# Substitutions in a minibinder against a DUF669 protein

The target is a DUF669 domain-containing protein from Aerococcaceae, or possibly one domain of it. Its binding site includes a strand running through K135, Y137, R138 and Y140, a helical patch around W76, L79 and N82, and a pair of tyrosines, Y37 and Y41.

Target sequence: MQQVTANYDPKTNPSQAESIPPGEYDVVIEAVGHTVYESGYDAIAIKAKIVGGDHADRIELININVDPGNETYTKWPNLLNNAIRSMTQFIYATGLQLTDDDWEDQLTLGQAVGEALGKQCVLRITDTTSKKSGKTYRNYEFLAYDDMPAF

The starting minibinder had 77 residues, with four strands and two helices. Its second strand lay against the target's strand at R138, while its first helix reached the target's S130, S133 and Y137.

Starting binder: GIDNIIVIIIVLDEDDNVYQLRVPATELREAIEDIKEDGFSILETFFYDKNNPDEILYKGAAEDVDEIIEEVKKYFQ

Co-folded model of the target and the binder:
């Protein structure tokens, strides 16, 4: 049975005027696990909920796919390494210690990173605005606190 | 209706940085044109109904905006 927590909370607004502003936010991992979409595409889905401040209870959904068989990585091979770095950043930020066996496949990895449920870390949201189109592009990073929270 | 569909677009810039956008499906064509104007590659697209955000309905081919629009329309037949 696959673990599914993939979708944004309705509190998340898609318009730029109502988006969570860029910044660094304390978040709790409200859901994390392996998700399979209707198309058959699968990933590790992470719901990060903001704790405190003006944007408390708002959620960002982040999907990380580390499957070397992903069609995207056939076209852009370097992106797999970027995805692995992002997953490693999340693992470190939430204080997890994984073994090589945990990386066997995304189902196994999703089970292992499920231990991040309820952990707190920082979510950095950055926006970059194109000079050509004026379009704004968003990036997400998981960061550990300066002091890792006690387990 | 299509007015409730949010499309998530994952893009790659020329320095291999990954970003995302979220746009209403009604603005998808304009968003794709802007992404191409900026010189970015579209990696993946997803869409969901904002009234049922727990389920992603589609993951599509990155480069075919007309195909994505047709897939969205199928959910409202």
């Amino acid at each position: 049975m696959q673990q599914v927590t993939a979708n944004y909370d309705p509190k998340t607004n898609p318009s730029q005027a109502e988006s969570i502003p860029p910044g660094e936010y304390d978040v709790v991992i409200e859901a994390v696990g392996h998700t399979v979409y209707e198309s058959g595409y699968d990933a590790i889905a992470i719901k990060a909920k903001i704790v405190g401040g003006d944007h408390a209870d708002r959620i960002e959904l982040i999907n990380i796919n580390v499957d070397p068989g992903n069609e995207t990585y056939t076209k852009w091979p370097n992106l797999l390494n970027n995805a692995i770095r992002s997953m490693t950043q999340f693992i470190y930020a939430t204080g997890l210690q994984l073994t090589d066996d945990d990386w066997e496949d995304q189902l196994t990895l999703g089970q292992a990173v499920g231990e991040a449920l309820g952990k707190q870390c920082v979510l950095r949201i950055t926006d970059t605005t194109s000079k050509k189109s004026g379009k704004t592009y968003r990036n997400y990073e998981f960061l550990a606190y300066d002091d890792m929270p006690a387990f | 209706g299509i007015d409730n569909i949010i499309v998530i677009i994952i893009v790659l810039d020329e320095d291999d940085n990954v970003y995302q956008l979220r746009v209403p499906a009604t603005e998808l064509r304009e968003a794709i044109e802007d992404i191409k104007e900026d010189g970015f590659s579209i990696l993946e697209t997803f869409f969901y109904d904002k009234n049922n955000p727990d389920e992603i309905l589609y993951k599509g081919a990155a480069e075919d905006v007309d195909e994505i629009i047709e897939e969205v329309k199928k959910y409202f037949q």

Each candidate was built on the working design, meaning the best one up to that point, and compared with it. All structures and effects here come from a prediction model, so real binding may differ.

## F40→Y

The F40→Y variant was predicted to leave the binder better able to bind the target. This binder loop residue rested against the target's Y137 both before and after. Tyrosine adds a hydroxyl to the ring, but no new hydrogen bond to the target appeared, so the contacts do not explain the gain. Y40 entered the working design.

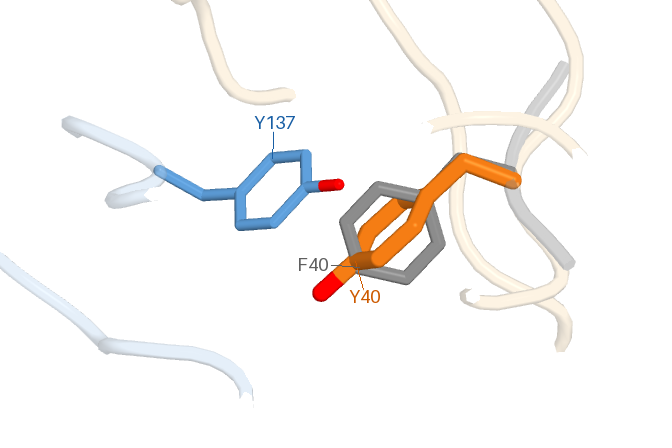
F40→Y beside the target's Y137, with the old side chain in gray, the new one in orange and target residues in blue. Each close-up shows one of several predicted models, with close polar atoms joined by dashes; some don't hold up in repeat predictions, and the text doesn't count them.

## Q20→F

The modelled interaction suffered badly with Q20→F. On the binder's second strand, Q20 had paired backbone to backbone with the target's R138, and had both touched and hydrogen-bonded to Y140. Phenylalanine kept the pairing and lay against both residues, but lost the bond to Y140. A bulky, rigid ring may fit poorly here. Q20 stayed.

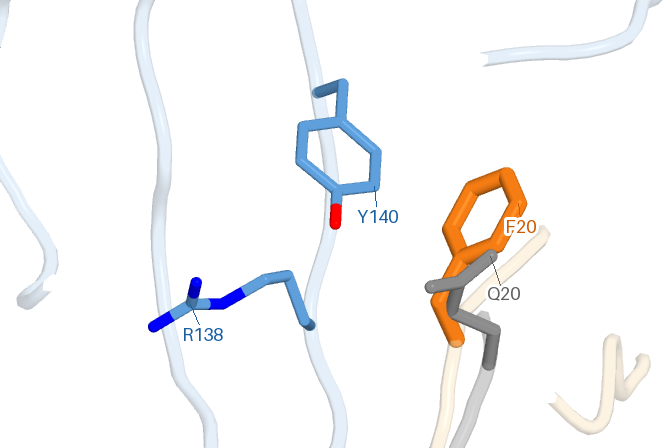
Q20→F with the target's R138 and Y140.

## Y58→H

With Y58→H applied, predicted binding was enhanced. The tyrosine, on the binder's fourth strand, had touched the target's S39. Histidine sat against the target's Y41 instead, while the binder's K59 lost its contact there. The smaller polar ring may settle more easily beside Y41. H58 was carried forward.

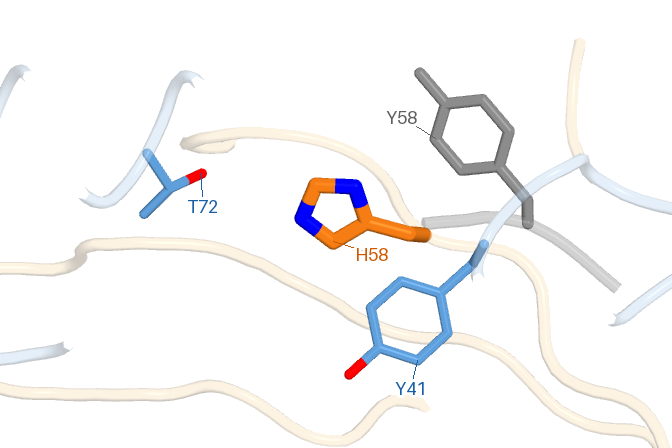
Y58→H near the target's Y41 and T72, with the old binder laid onto the new pose.

## L12→F + D16→Q + P53→V

This triple variant was expected to bind the target better. In the working design, L12 on the first strand had no consistent target contact, and D16 on the second only grazed the target's N78 and N82. F12 now nestled against the target's W76 and L79. Q16 lay along W76, N78 and L79, hydrogen-bonded to the backbone of the latter two, and bonded to N82 through its own backbone. Binder loop position 53 made no lasting contact as either residue.

Elsewhere, the binder gave up hydrogen bonds from D38 to the target's S133 backbone and from E44 to T72, along with L43's contact with W76. A larger ring and a longer, neutral amide plausibly suited the helical patch, though no single substitution can be credited. All three were kept.

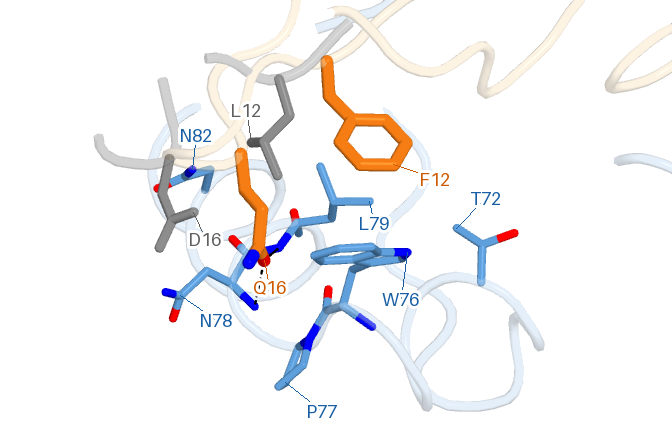
L12→F and D16→Q at the target's W76, N78, L79 and N82.

## Q20→T + E37→D + Y75→R

The predicted interaction was essentially unaffected by this combination. T20 preserved the backbone pairing with the target's R138 but no longer touched Y140. Position 37, in the binder's first helix, only brushed the target's K132 with either acid. In the second helix, R75 replaced tyrosine's packing against the target's E38 with a salt bridge. Gains and losses may have cancelled, or all been small. None was adopted.

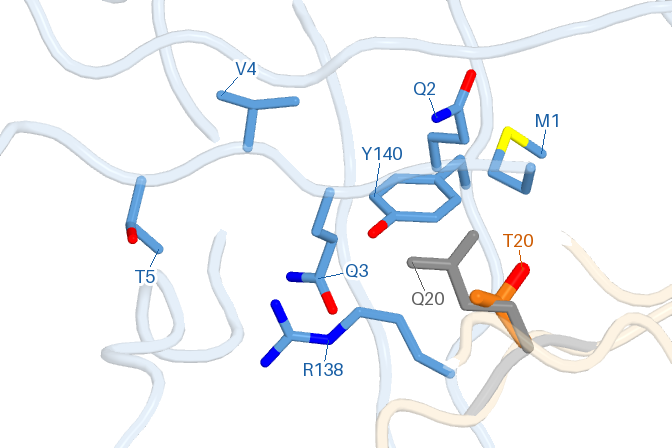
Q20→T with the target's R138, Y140 and N-terminal residues M1 to T5.

## Q16→R + V18→E + V53→I

With these three applied, predicted binding fell sharply, and the pose shifted. R16 still lay along the target's helical patch and kept its backbone bond to N82, but lacked glutamine's bonds to the N78 and L79 backbone. E18, on the second strand, retained valine's backbone bond to the target's N139. I53 reached the target's L61, and the binder's L43 met Y73. Losing the amide's hydrogen bonds is a plausible cause, but the substitutions were not separated. All were dropped.

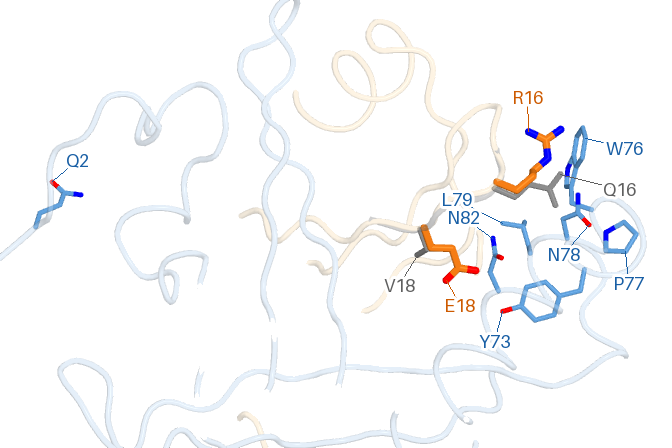
Q16→R and V18→E near the target's Q2, W76, N78, L79 and N82.

## E44→Q

The E44→Q variant was expected to bind about as well as the working design. Both side chains, on the binder's third strand, leaned on the target's Y41. Glutamine has nearly the same shape as glutamate, which suggests that this contact did not need a negative charge. E44 remained.

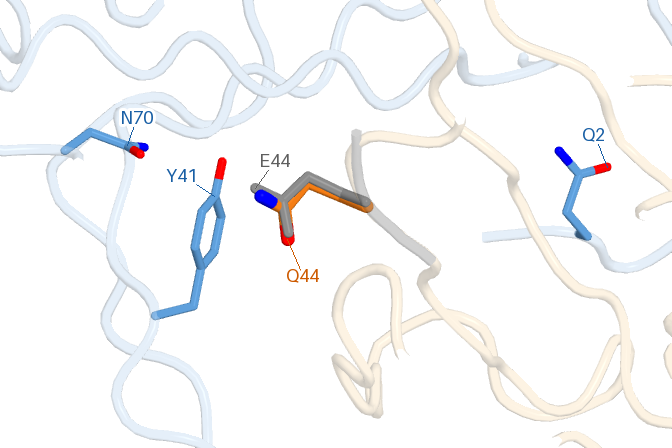
E44→Q among the target's Q2, Y41 and N70.

## Q20→T

The computed interaction was largely unchanged by Q20→T alone. Threonine again held the backbone pairing with the target's R138 and let go of Y140. The binder's I10 picked up the target's Q3 and V4, and its V18 picked up Q2. A small, strand-friendly residue was apparently acceptable, so phenylalanine's failure probably owed more to bulk than to the loss of glutamine. Q20 was retained.

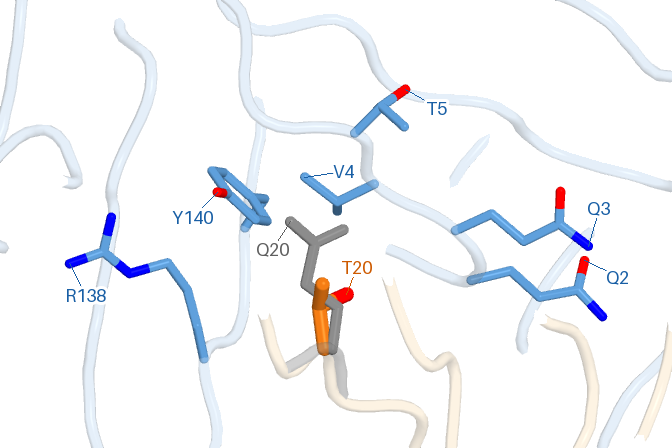
Q20→T with the target's R138, Y140 and residues Q2 to T5.

## D38→N + E44→I + V53→I

With this set applied, modelled binding was greatly reduced, and the binder moved. From the first helix, D38 had hydrogen-bonded to the target's S130, S133 and Y137, whereas N38 only skimmed S130 and Y137. I44 stayed against the target's Y41, and I53 touched its I59 and L61. The target's K135 left the binder's L21 and D34 for salt bridges with E27 and E30.

A carboxylate is a strong acceptor for clustered hydroxyls, making D38→N a likely culprit. However, V53→I also appeared in the earlier failed triple and cannot be cleared. The candidate was discarded.

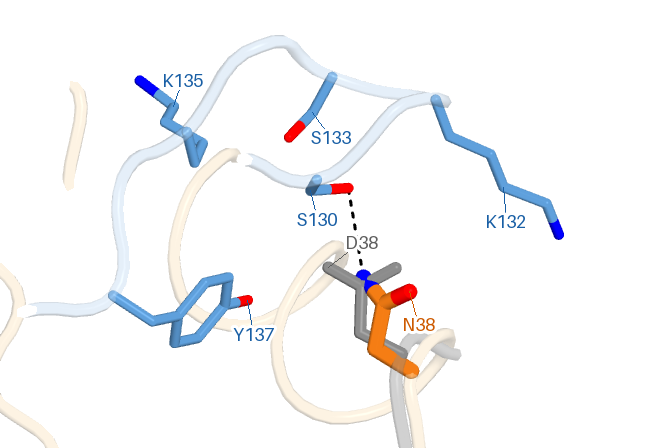
D38→N facing the target's S130, S133, K135 and Y137.

## L21→M + F46→N + I56→Y

This variant was predicted to leave the binder less able to bind. M21, on the second strand, kept leucine's contacts with the target's K135 and Y137. On the third strand, F46 had sat against the target's Y37 and Y41, but N46 held neither. In a binder loop, Y56 kept isoleucine's contact with Y37 and added L61, while the binder's E30 gained a salt bridge to K135. The lost aromatic packing may have outweighed these additions, though it was not tested alone. The working design stood.

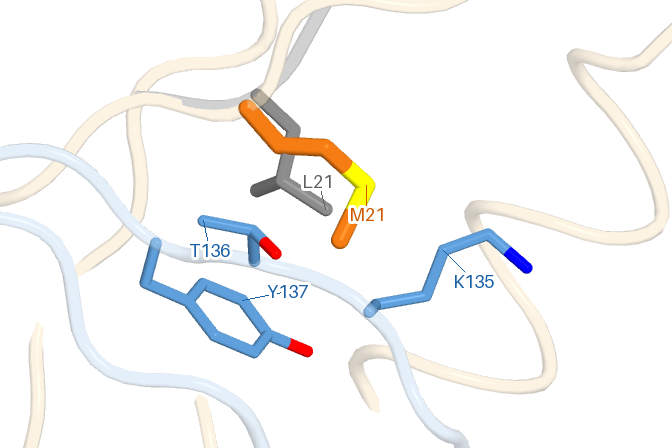
L21→M alongside the target's K135, T136 and Y137.

## D54→N

The predicted interaction held steady with D54→N. The aspartate, in a binder loop, had formed a salt bridge with the target's K47, and neutral asparagine found no stable partner. That bridge seemingly contributed little, as is common for charge pairs that compete with water. D54 stayed.

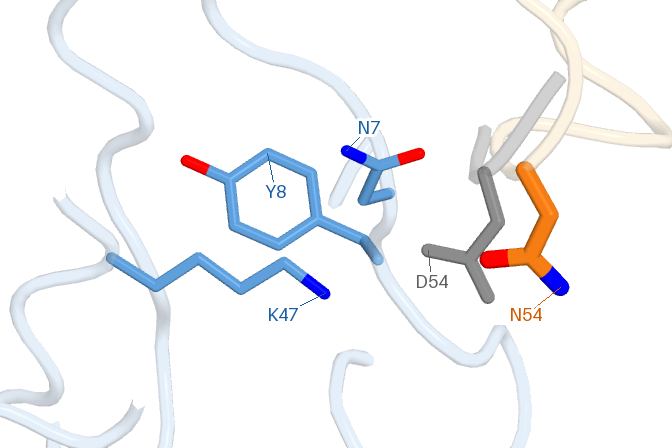
D54→N near the target's N7, Y8 and K47.

## N17→S

With N17→S applied, binding was expected to be maintained. This second-strand position had only glancing contact with the target's N82 before and after, so a smaller polar side chain probably had little to disturb. The substitution was not kept.

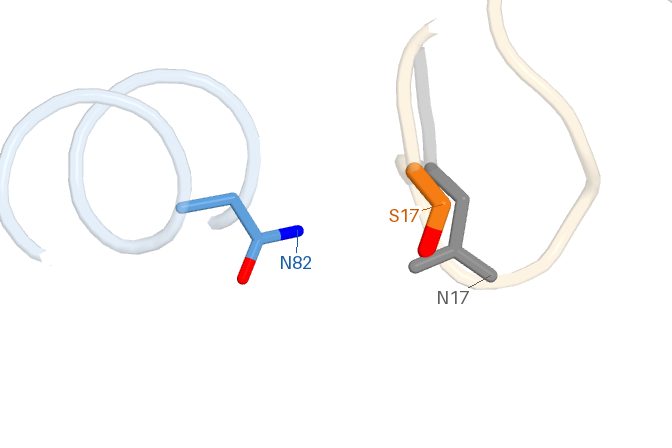
N17→S beside the target's N82.

## K50→A

The K50→A variant was computed to bind about equally well. Trimming this binder loop residue removed its contact with the target's P14, while the binder's I8, Y48 and V53 came to touch the target's L61. Either the proline contact mattered little or the new packing compensated. K50 remained.

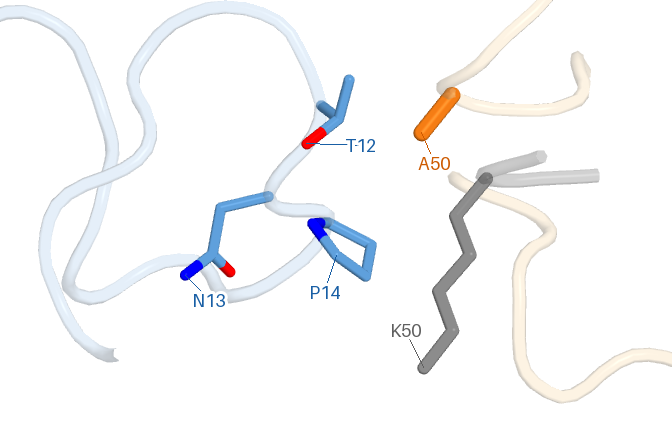
K50→A next to the target's T12, N13 and P14.

## Y19→R

The modelled interaction was much the same with Y19→R. Arginine, on the second strand, covered the target's Y137, R138 and N139 as tyrosine had, although the binder's V18 lost its backbone bond to N139. Its long side chain could presumably stand in for the ring. Y19 was retained.

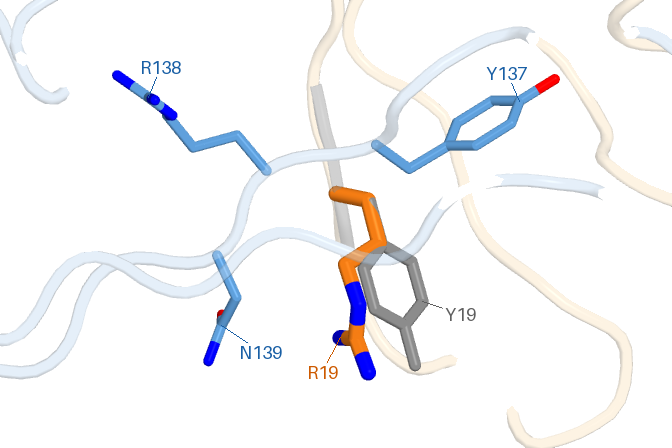
Y19→R along the target's Y137, R138 and N139.

## D15→A

With D15→A applied, predicted binding was maintained. Both residues sat in a binder loop at the fringe of the site, scarcely reaching the target's N82, so the charge probably did little there. The working design was unchanged.

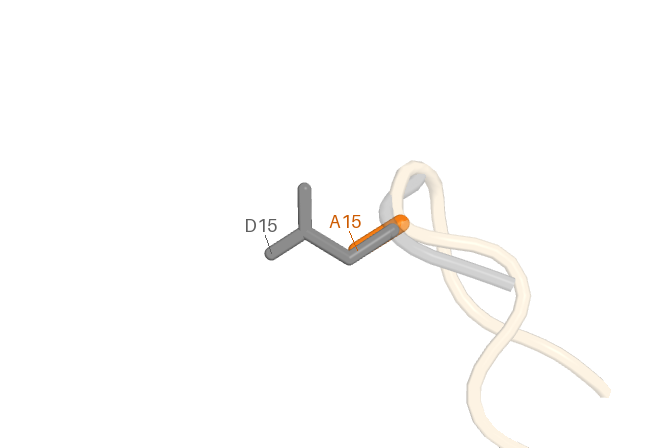
D15→A, with no target residue close enough to be drawn.

## E44→K

The E44→K variant was expected to bind less well. Lysine stayed against the target's Y41 and even added a hydrogen bond to it, but the pose shifted. Since neutral glutamine had been tolerated, the positive charge or longer reach may have been the problem; the contacts alone do not explain it. E44 was kept.

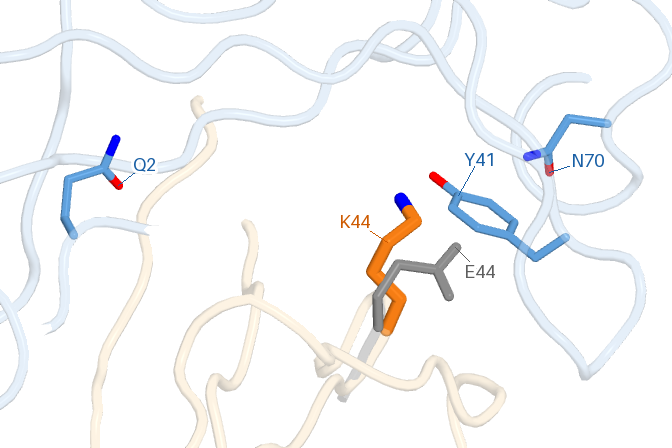
E44→K among the target's Q2, Y41 and N70.

## Y40→M

The computed interaction was about the same with Y40→M, despite a shift in pose. Methionine rested against the target's Y137 as tyrosine had. Neither the ring nor its hydroxyl therefore seemed essential, leaving tyrosine's earlier advantage over phenylalanine unexplained. Y40 stayed.

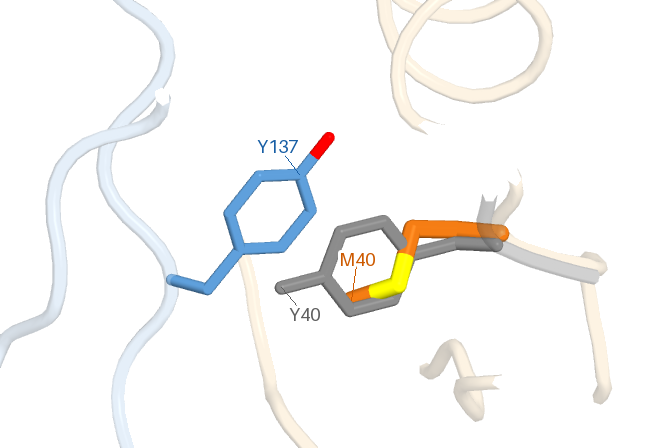
Y40→M beside the target's Y137.

## The final design

The best design overall carried L12→F + D16→Q + F40→Y + P53→V + Y58→H. It was predicted to bind far better than the starting binder, and its interface was modelled with confidence.

Final binder: GIDNIIVIIIVFDEDQNVYQLRVPATELREAIEDIKEDGYSILETFFYDKNNVDEILHKGAAEDVDEIIEEVKKYFQ

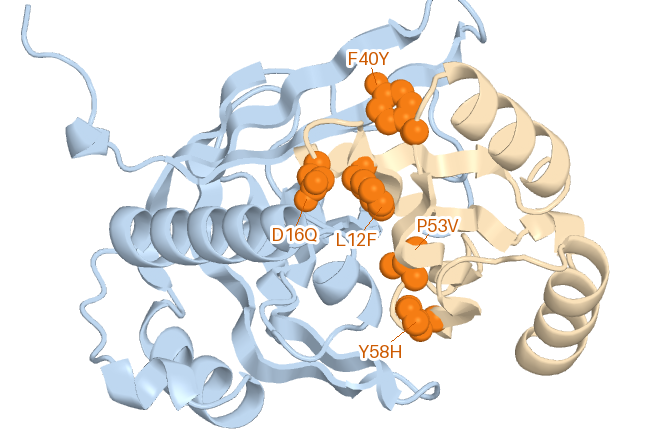
The final complex, with the target in pale blue, the binder in pale orange and side chains that differ from the start as orange spheres.

## What this target wants

The predictions favor a binder strand paired with the target's R138, with glutamine or threonine at binder position 20. Around the target's Y137, they favor packing from the binder's V11, Y19, L21, I35 and tyrosine or methionine at 40. Nearby, the binder's D38 accepted hydrogen bonds from the target's hydroxyls, and D34 paired with K135.

At the target's W76 and L79, the favored arrangement was a phenylalanine at binder position 12 and a glutamine at 16 that could reach the target's backbone. Against the target's Y37 and Y41, it was the binder's F46 and H58, with glutamate or glutamine at 44 beside Y41. Support for 12, 16, 38 and 46 came only from combined substitutions. Binder positions 15, 17, 50 and 54 tolerated the changes tried, and 19 accepted arginine.

The predictions argue most directly against phenylalanine at binder position 20 and lysine at 44. More tentatively, they disfavor arginine at 16, glutamate at 18, asparagine at 38 or 46, and isoleucine at 53.